# Nanobody recognition of a grass HMA domain

The target is a heavy-metal-associated (HMA) domain protein from the grass family, Poaceae.

Target sequence: MLQQKIVIQLSMSCDKSRSKALTLAARAAGVTSMGITGDGRDQLEVVGDGVDPVCLVSCLRKKLGHAQII

Starting nanobody: QVQLVESGGGLVQAGGSLRLSCAASGITVSDYDLGWYRQAPGKERELVAGITRRYGKAYYADSVKGRFTISRDNAKNTVYLQMNSLKPEDTAVYYCAAIDEDDDDPEYWGQGTQVTVSS

Computed backbone of the complex, before any changes:
């Protein structure tokens, strides 16, 4: 079984923004796991199957500001 | 009236385990995203674990991943947090919270239950 792994750079690294990023990722179709990564704890890592990365990034940008797939 | 009531907190030594319960009334837990948050003295409240409405997809803060497990019992309208391999830094008041489907932030909060991990 092949899985998608998507890493998204966020502009904010406070606890509130990390919590919101996790919540939004968890609601996305196809996502099976998610976590905060990166040295600044400012990257969202998503693993799943059938995930629409454009839709996920659009939602993150709408709610959190900057978001960019790495 | 929505009520979230936490229980199961207490004093435990490092390396130990606790299970927290969040009994809900006024909502059906499968219709909300439910989360456990914690607040240590002098710090802001932070998400520890969450579980999505309907499918029950669990997600965790990086600091507790692999040690804590969130679960939901729809028949009892209750959400649980199993905390294993506890560390002194896990010491906090733990809150159950519910996020409405139209919101990204919790709308309802419990009163909290104290967890103290001694070394």
């Amino acid at each position: 079984m092949l899985q998608q792994k998507i890493v998204i750079q966020l502009s904010m690294s406070c606890d509130k923004s990390r919590s919101k990023a996790l919540t939004l990722a968890a609601r996305a179709a196809g996502v099976t796991s998610m976590g905060i990564t990166g040295d600044g704890r400012d990257q969202l890592e998503v693993v799943g199957d059938g995930v629409d990365p454009v839709c996920l990034v659009s939602c993150l940008r709408k709610k959190l500001g900057h978001a960019q797939i790495i | 009236q929505v009520q979230l009531v936490e229980s199961g907190g207490g004093l435990v030594q490092a390396g130990g385990s606790l299970r927290l319960s969040c009994a809900a009334s006024g909502i059906t837990v499968s219709d909300y995203d439910l989360g456990w948050y914690r607040q240590a003295p002098g710090k802001e409240r932070e998400l520890v674990a969450g579980i999505t409405r309907r499918y029950g997809k669990a997600y965790y803060a990086d600091s507790v991943k692999g040690r804590f497990t969130i679960s939901r019992d729809n028949a009892k309208n209750t959400v649980y947090l199993q905390m294993n391999s506890l560390k002194p830094e896990d010491t906090a008041v733990y809150y159950c919270a519910a996020i409405d489907e139209d919101d990204d932030d919790p709308e309802y909060w419990g009163q909290g239950t104290q967890v103290t991990v001694s070394s």

The site spans a helix bearing target Lys20, Leu22, Thr23, Ala26 and Arg27, the neighboring stretch from Val31 to Ile36, and Lys63 on another helix. It combines positive charges with a largely nonpolar patch. Numbering runs sequentially along each chain, without an antibody scheme, and swaps always refer to the nanobody. All structures and effects come from comparing computed models, not from measurement.

## 1. Positions 59 and 105

Against the starting design, Tyr59→Trp/Asp105→Glu is probably the weaker binder. The original Tyr59, in CDR2, rests on target Leu22, Thr23, Ala26 and Met34, while Asp105, in CDR3, forms a salt bridge with target Lys20. Both swaps add bulk, but the variant has no reliable pose to show which matters.

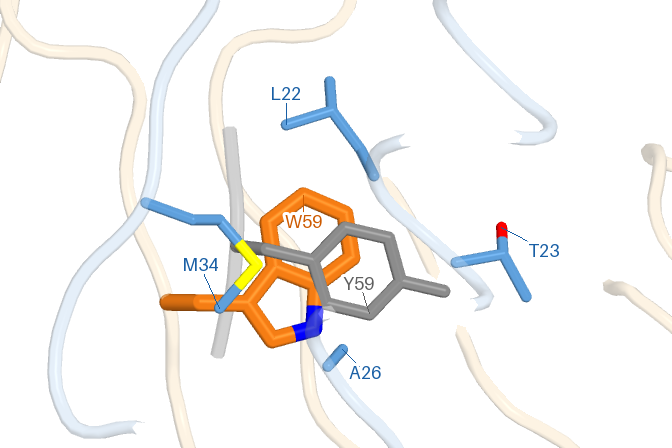
Tyr59→Trp beside target Leu22, Thr23, Ala26 and Met34, with the old side chain gray, the new one orange and target residues blue. Throughout, dashed lines are the polar contacts of just the one model drawn; the text counts only contacts that most of the models share.

## 2. Position 105

The model estimates that Asp105→Gly diminishes binding. Glycine cannot pair with target Lys20, and it makes the backbone more flexible. Either could explain why the variant finds no convincing placement.

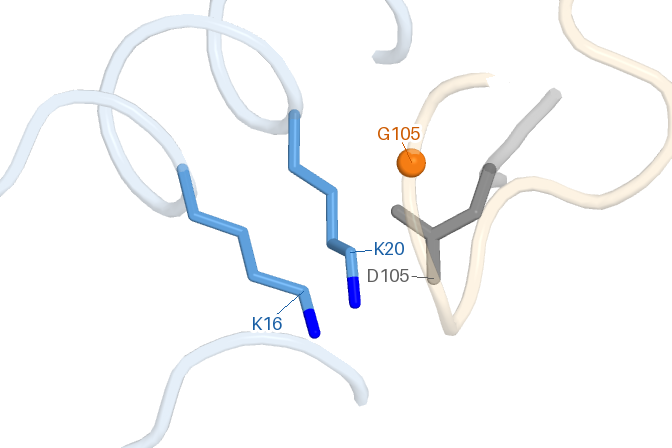
Asp105→Gly near target Lys16 and Lys20.

## 3. Positions 33, 53, 59 and 105

For Asp33→Asn/Arg53→Ala/Tyr59→Asn/Asp105→Thr, the predicted advantage stays with the starting design. Removing Arg53 should ease repulsion from target Arg27. However, the variant also gives up the ring at 59 and the acids that pair with target Arg27 and Lys20. Its pose is uncertain, and the effects cannot be separated.

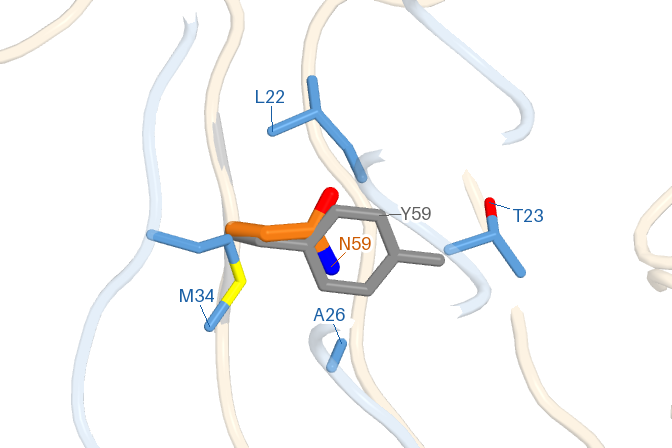
Tyr59→Asn, overlaid on the earlier pose, with target Leu22, Thr23, Ala26 and Met34.

## 4. Position 33

What Asp33→Glu does to predicted binding is reduce it. Asp33, in CDR1, forms a salt bridge with target Arg27. Glutamate keeps the charge and adds a methylene, yet yields no dependable complex, so charge alone seems insufficient here.

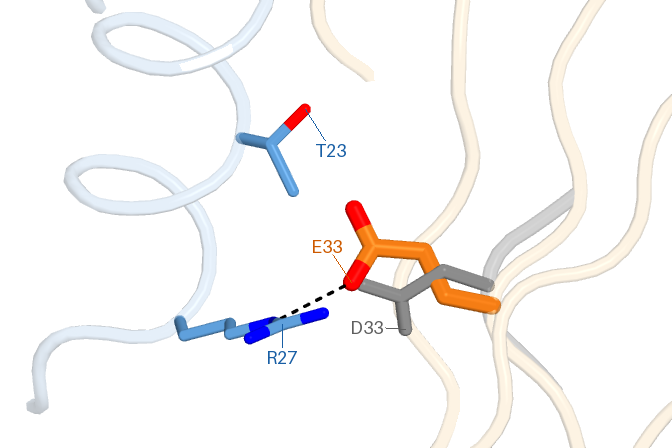
Asp33→Glu near target Thr23 and Arg27.

## 5. Position 33

Against the starting design, Asp33→Gln is probably a much stronger binder. The salt bridge gives way to two hydrogen bonds, one to target Arg27 and one to the backbone of target Thr23. Glutamine has glutamate's reach but can donate hydrogen bonds as well as accept them, which may explain the difference. This becomes the best design so far.

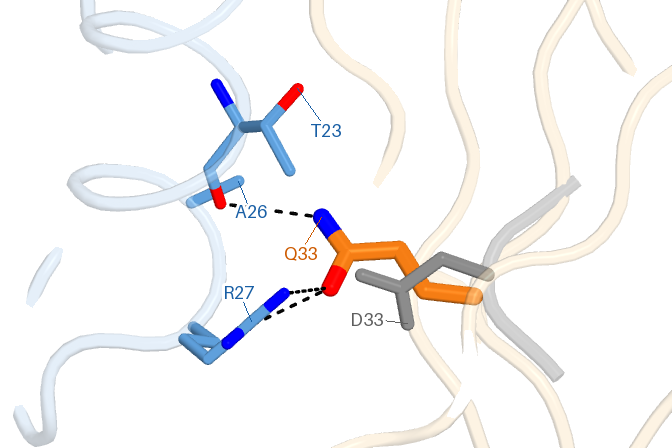
Asp33→Gln with target Thr23, Ala26 and Arg27.

## 6. Positions 57 and 59

The model estimates that Lys57→Thr/Tyr59→Ser sharply diminishes binding. Lys57, in CDR2, lies against target Val31 and Thr32 and hydrogen-bonds to the Val31 backbone. Shortening both it and Tyr59 plausibly leaves the nonpolar patch uncovered, though no trustworthy pose confirms this.

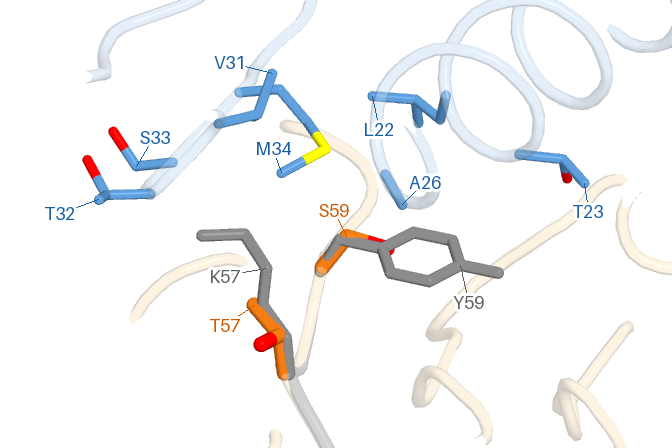
Lys57→Thr/Tyr59→Ser, overlaid on the earlier pose, with target Leu22, Ala26, Val31 and Met34.

## 7. Positions 59 and 104

For Tyr59→Ser/Asp104→Glu, a large predicted advantage goes to the best design so far. There, Asp104 of CDR3 touches target Lys20 and Lys63, forming a salt bridge with Lys20. Glutamate preserves that charge, whereas serine discards the ring at 59. The ring is the likelier culprit, but the variant's placement is unresolved.

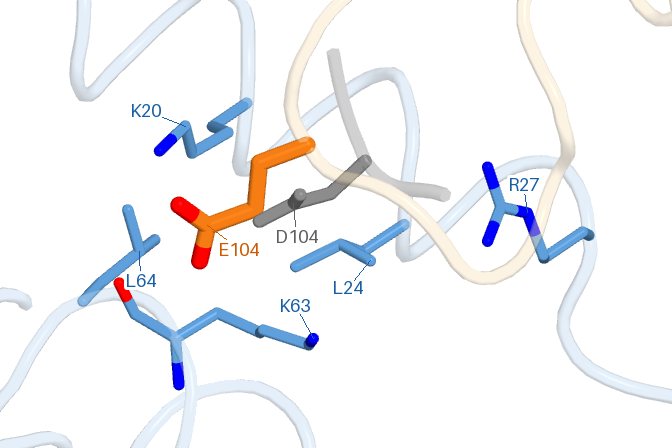
Asp104→Glu, overlaid on the earlier pose, with target Lys20, Leu24, Arg27 and Lys63.

## 8. Positions 33, 57, 59 and 104

What Gln33→Asp/Lys57→Ile/Tyr59→Phe/Asp104→Trp does to predicted binding is reduce it greatly. It removes the amide at 33, the amine at 57 and the hydroxyl at 59, and replaces an acid between two target lysines with a bulky ring. No clear binding mode emerges, and no single swap can be blamed.

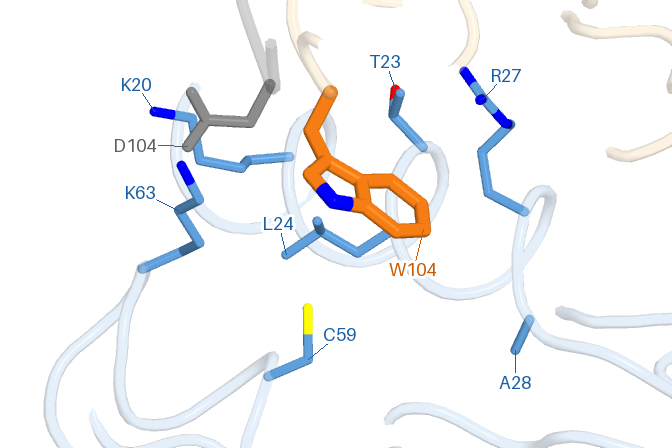
Asp104→Trp among target Lys20, Leu24, Arg27 and Lys63.

## 9. Positions 57, 58, 103 and 105

Versus the best design so far, Lys57→Val/Ala58→Gly/Asp103→Ser/Asp105→Glu is probably a much weaker binder. Val57 touches target Thr32 but misses Val31, and Ser103 loses the backbone hydrogen bond that Asp103 makes to target Arg27. Glu105 still pairs with target Lys20, and position 58 has no lasting contact either way.

CDR3 gains other contacts with target Thr23 and Arg27, while framework Glu46 and Leu47 lose contacts with target Asp15 and Ser19. This suggests that the whole nanobody shifts.

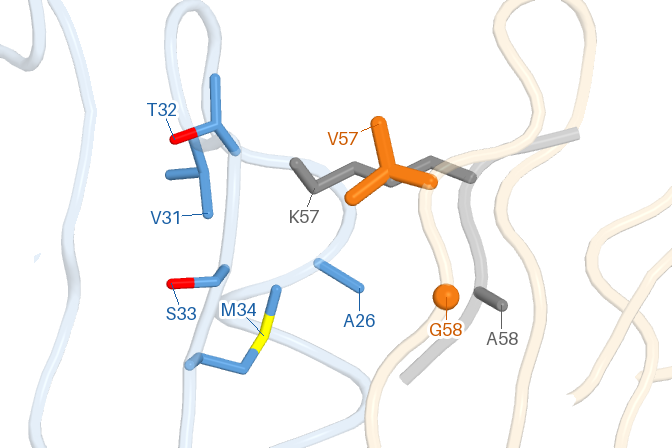
Lys57→Val/Ala58→Gly beside target Ala26, Val31, Thr32 and Met34.

## 10. Positions 57 and 104

The model estimates that Lys57→Met/Asp104→Glu boosts binding. Met57 gives up the hydrogen bond but adds target Ala26 to its contacts with Val31 and Thr32, as suits a long, uncharged chain. Glu104 reaches target Leu24 and moves its salt bridge from target Lys20 to Lys63. Nanobody Ile99 also takes over from Tyr59 against target Thr23. Either swap may supply the gain, and both are carried forward.

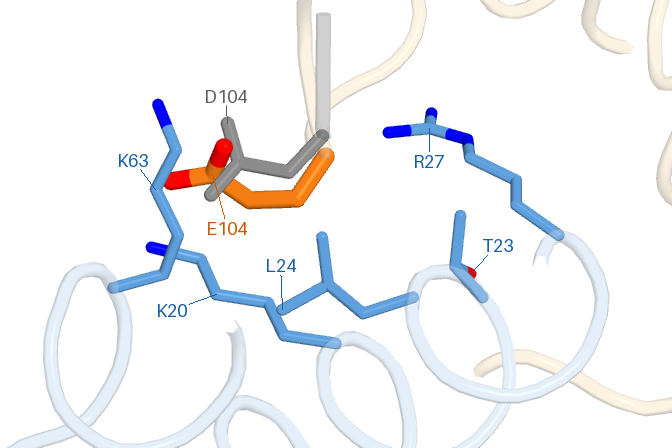
Asp104→Glu with target Lys20, Leu24, Arg27 and Lys63.

## 11. Position 54

Arg54→Ser against the best design so far is a predicted tie. Neither side chain at this CDR2 position engages the target consistently, which probably explains the indifference. Arg54 stays.

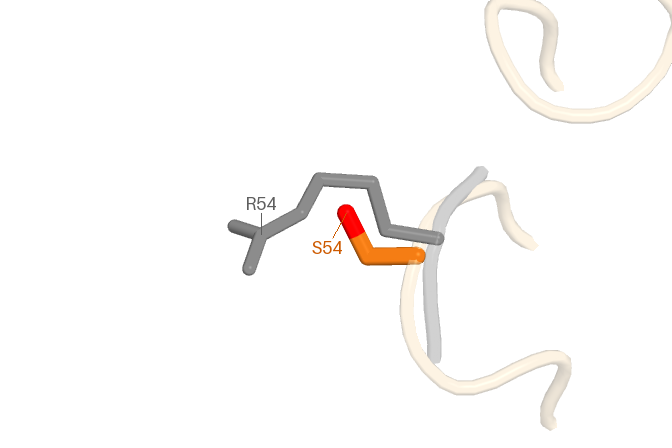
Arg54→Ser, with no target residue close enough to draw.

## 12. Positions 52 and 100

What Thr52→Ile/Asp100→Ile does to predicted binding is reduce it markedly. Thr52, in CDR2, sits on target Ala26, whereas Ile52 leans on target Arg27. In CDR3, residues 100 and 101 lose their backbone hydrogen bonds to that arginine, although Asp102 gains one, and Ile99 leaves target Thr23. The two greasy side chains may together disturb how the loops meet the helix.

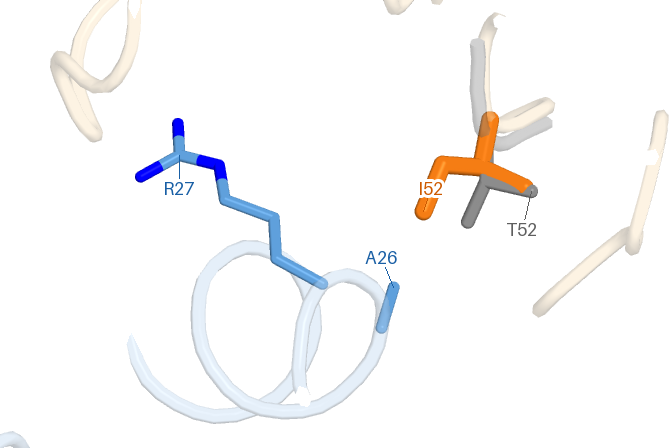
Thr52→Ile beside target Ala26 and Arg27.

## 13. Positions 29, 32, 52 and 100

Versus the best design so far, Val29→Leu/Tyr32→Phe/Thr52→Asn/Asp100→Ser is probably the stronger binder. Asn52 stays against target Ala26 and adds a hydrogen bond to its backbone. Ser100 retains the main-chain bond to target Arg27, which nanobody Glu101 now also rests against. The two CDR1 positions make no persistent target contact before or after. The new bond is an attractive explanation, but no swap is isolated, and all four are kept.

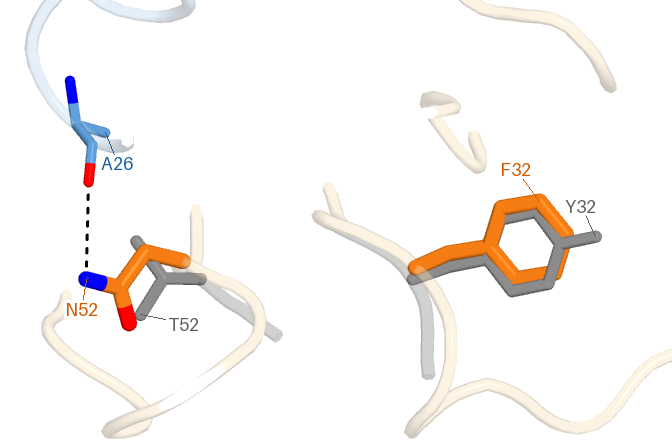
Tyr32→Phe/Thr52→Asn with target Ala26.

## 14. Position 52

The model estimates that Asn52→Arg greatly diminishes binding. Arg52 hydrogen-bonds to the backbone of target Ala26 and Val31 but no longer nestles against Ala26, and nanobody Glu101 stops packing against target Arg27. A close fit appears to matter more here than an extra hydrogen bond.

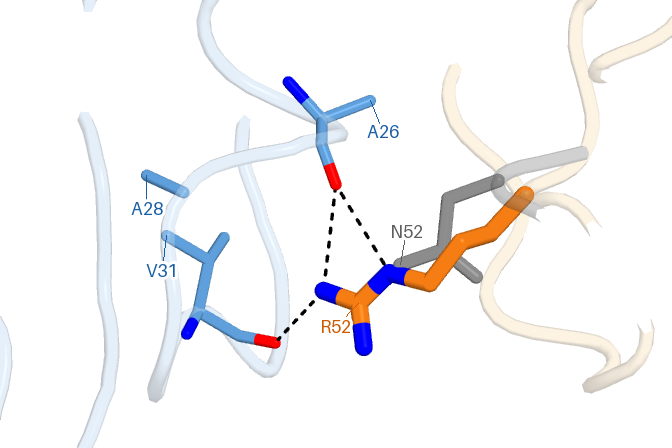
Asn52→Arg with target Ala26, Ala28 and Val31.

## 15. Position 52

For Asn52→Tyr, the predicted advantage lies heavily with the best design so far. The ring touches target Leu22, Ala26 and Met34, and nanobody Met57 gains contacts with target Ser33 and Met34. Yet the hydrogen bond to Ala26 disappears, as does Glu101's packing against target Arg27. Like arginine, tyrosine may be too large to leave its neighbors properly seated.

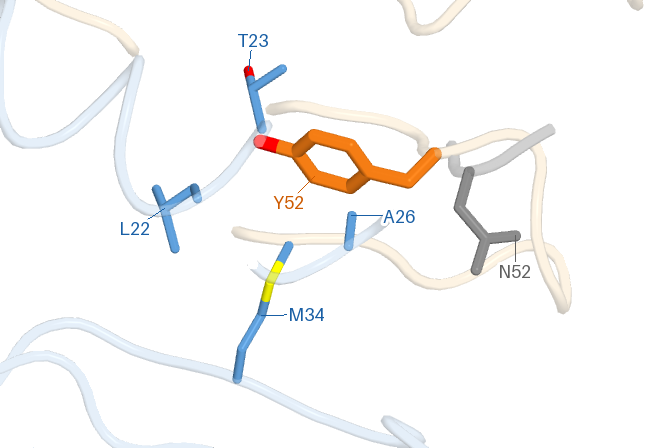
Asn52→Tyr with target Leu22, Thr23, Ala26 and Met34.

## 16. Positions 59 and 105

What Tyr59→Leu/Asp105→Thr does to predicted binding is reduce it steeply. Leucine is hydrophobic but lacks the flat ring that covers target Leu22, Ala26 and Met34, and threonine cannot form a salt bridge with target Lys20. The model cannot place this variant with assurance, and either loss could be responsible.

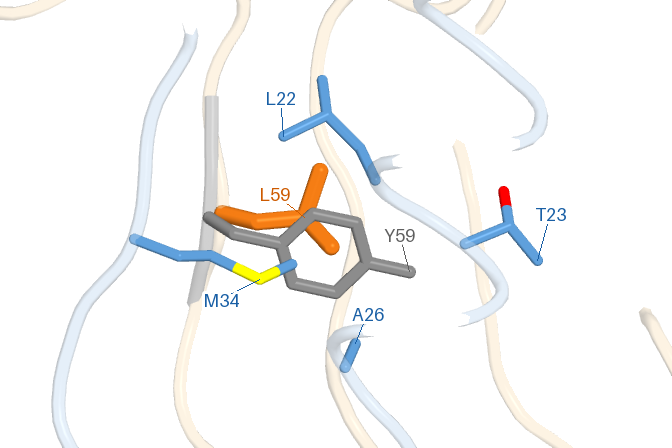
Tyr59→Leu, overlaid on the earlier pose, with target Leu22, Thr23, Ala26 and Met34.

## 17. Position 33

Versus the best design so far, Gln33→Asp is probably the weaker binder. The salt bridge with target Arg27 returns, but the bond to the target Thr23 backbone goes, along with Glu101's packing against Arg27. New contacts from nanobody Tyr55 and Met57 apparently do not compensate. The result echoes variant 5 in a different background.

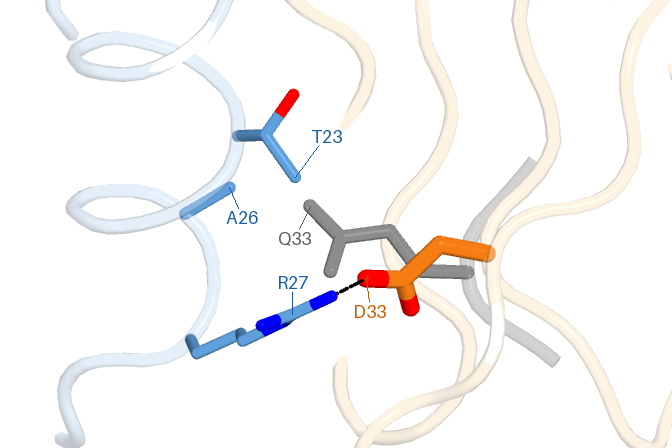
Gln33→Asp with target Thr23, Ala26 and Arg27.

## 18. Position 101

The model estimates that Glu101→Asp leaves binding about the same. The shorter acid no longer lies against target Arg27 but keeps its backbone hydrogen bond to it. That packing therefore seems dispensable, and is unlikely by itself to explain variants 14, 15 and 17. Glu101 stays.

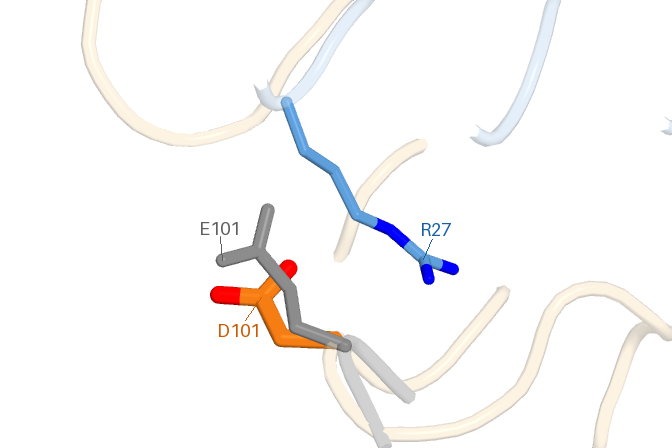
Glu101→Asp beside target Arg27.

## The resulting design

The best design overall is variant 13, carrying Val29→Leu/Tyr32→Phe/Asp33→Gln/Thr52→Asn/Lys57→Met/Asp100→Ser/Asp104→Glu. It is predicted to bind far better than the starting nanobody, with a confidently modelled interface.

Final sequence: QVQLVESGGGLVQAGGSLRLSCAASGITLSDFQLGWYRQAPGKERELVAGINRRYGMAYYADSVKGRFTISRDNAKNTVYLQMNSLKPEDTAVYYCAAISEDDEDPEYWGQGTQVTVSS

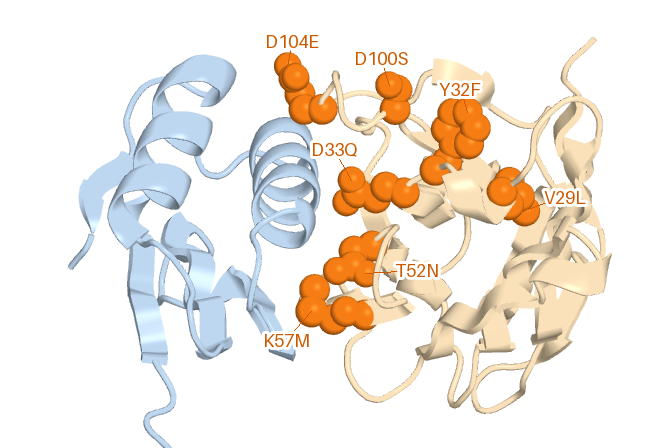
The final complex, with the target pale blue, the nanobody pale orange and the changed side chains as orange spheres.

## What this target wants

The predictions favor compact polar contacts along the target helix. Nanobody position 33 does best with glutamine, which bonds to both target Thr23 and Arg27, and worse with either acid. Position 52 suits a small polar residue such as asparagine against target Ala26; arginine and tyrosine should be avoided.

Over the nonpolar patch, the favored design places Met57 on target Ala26, Val31 and Thr32, and Tyr59 on target Leu22, Ala26 and Met34. Every variant that replaces Tyr59 or puts a β-branched residue at 57 fares worse, although each also carries other swaps.

In CDR3, the predictions favor keeping acids at 104 and 105, facing target Lys63 and Lys20, and preserving the backbone bonds from 100, 101 and 103 to target Arg27. Framework Leu47 on target Ser19 and Leu22, and Asp62 paired with target Arg41, extend the interface but remain untested. Positions 54 and 101 tolerate the swaps tried.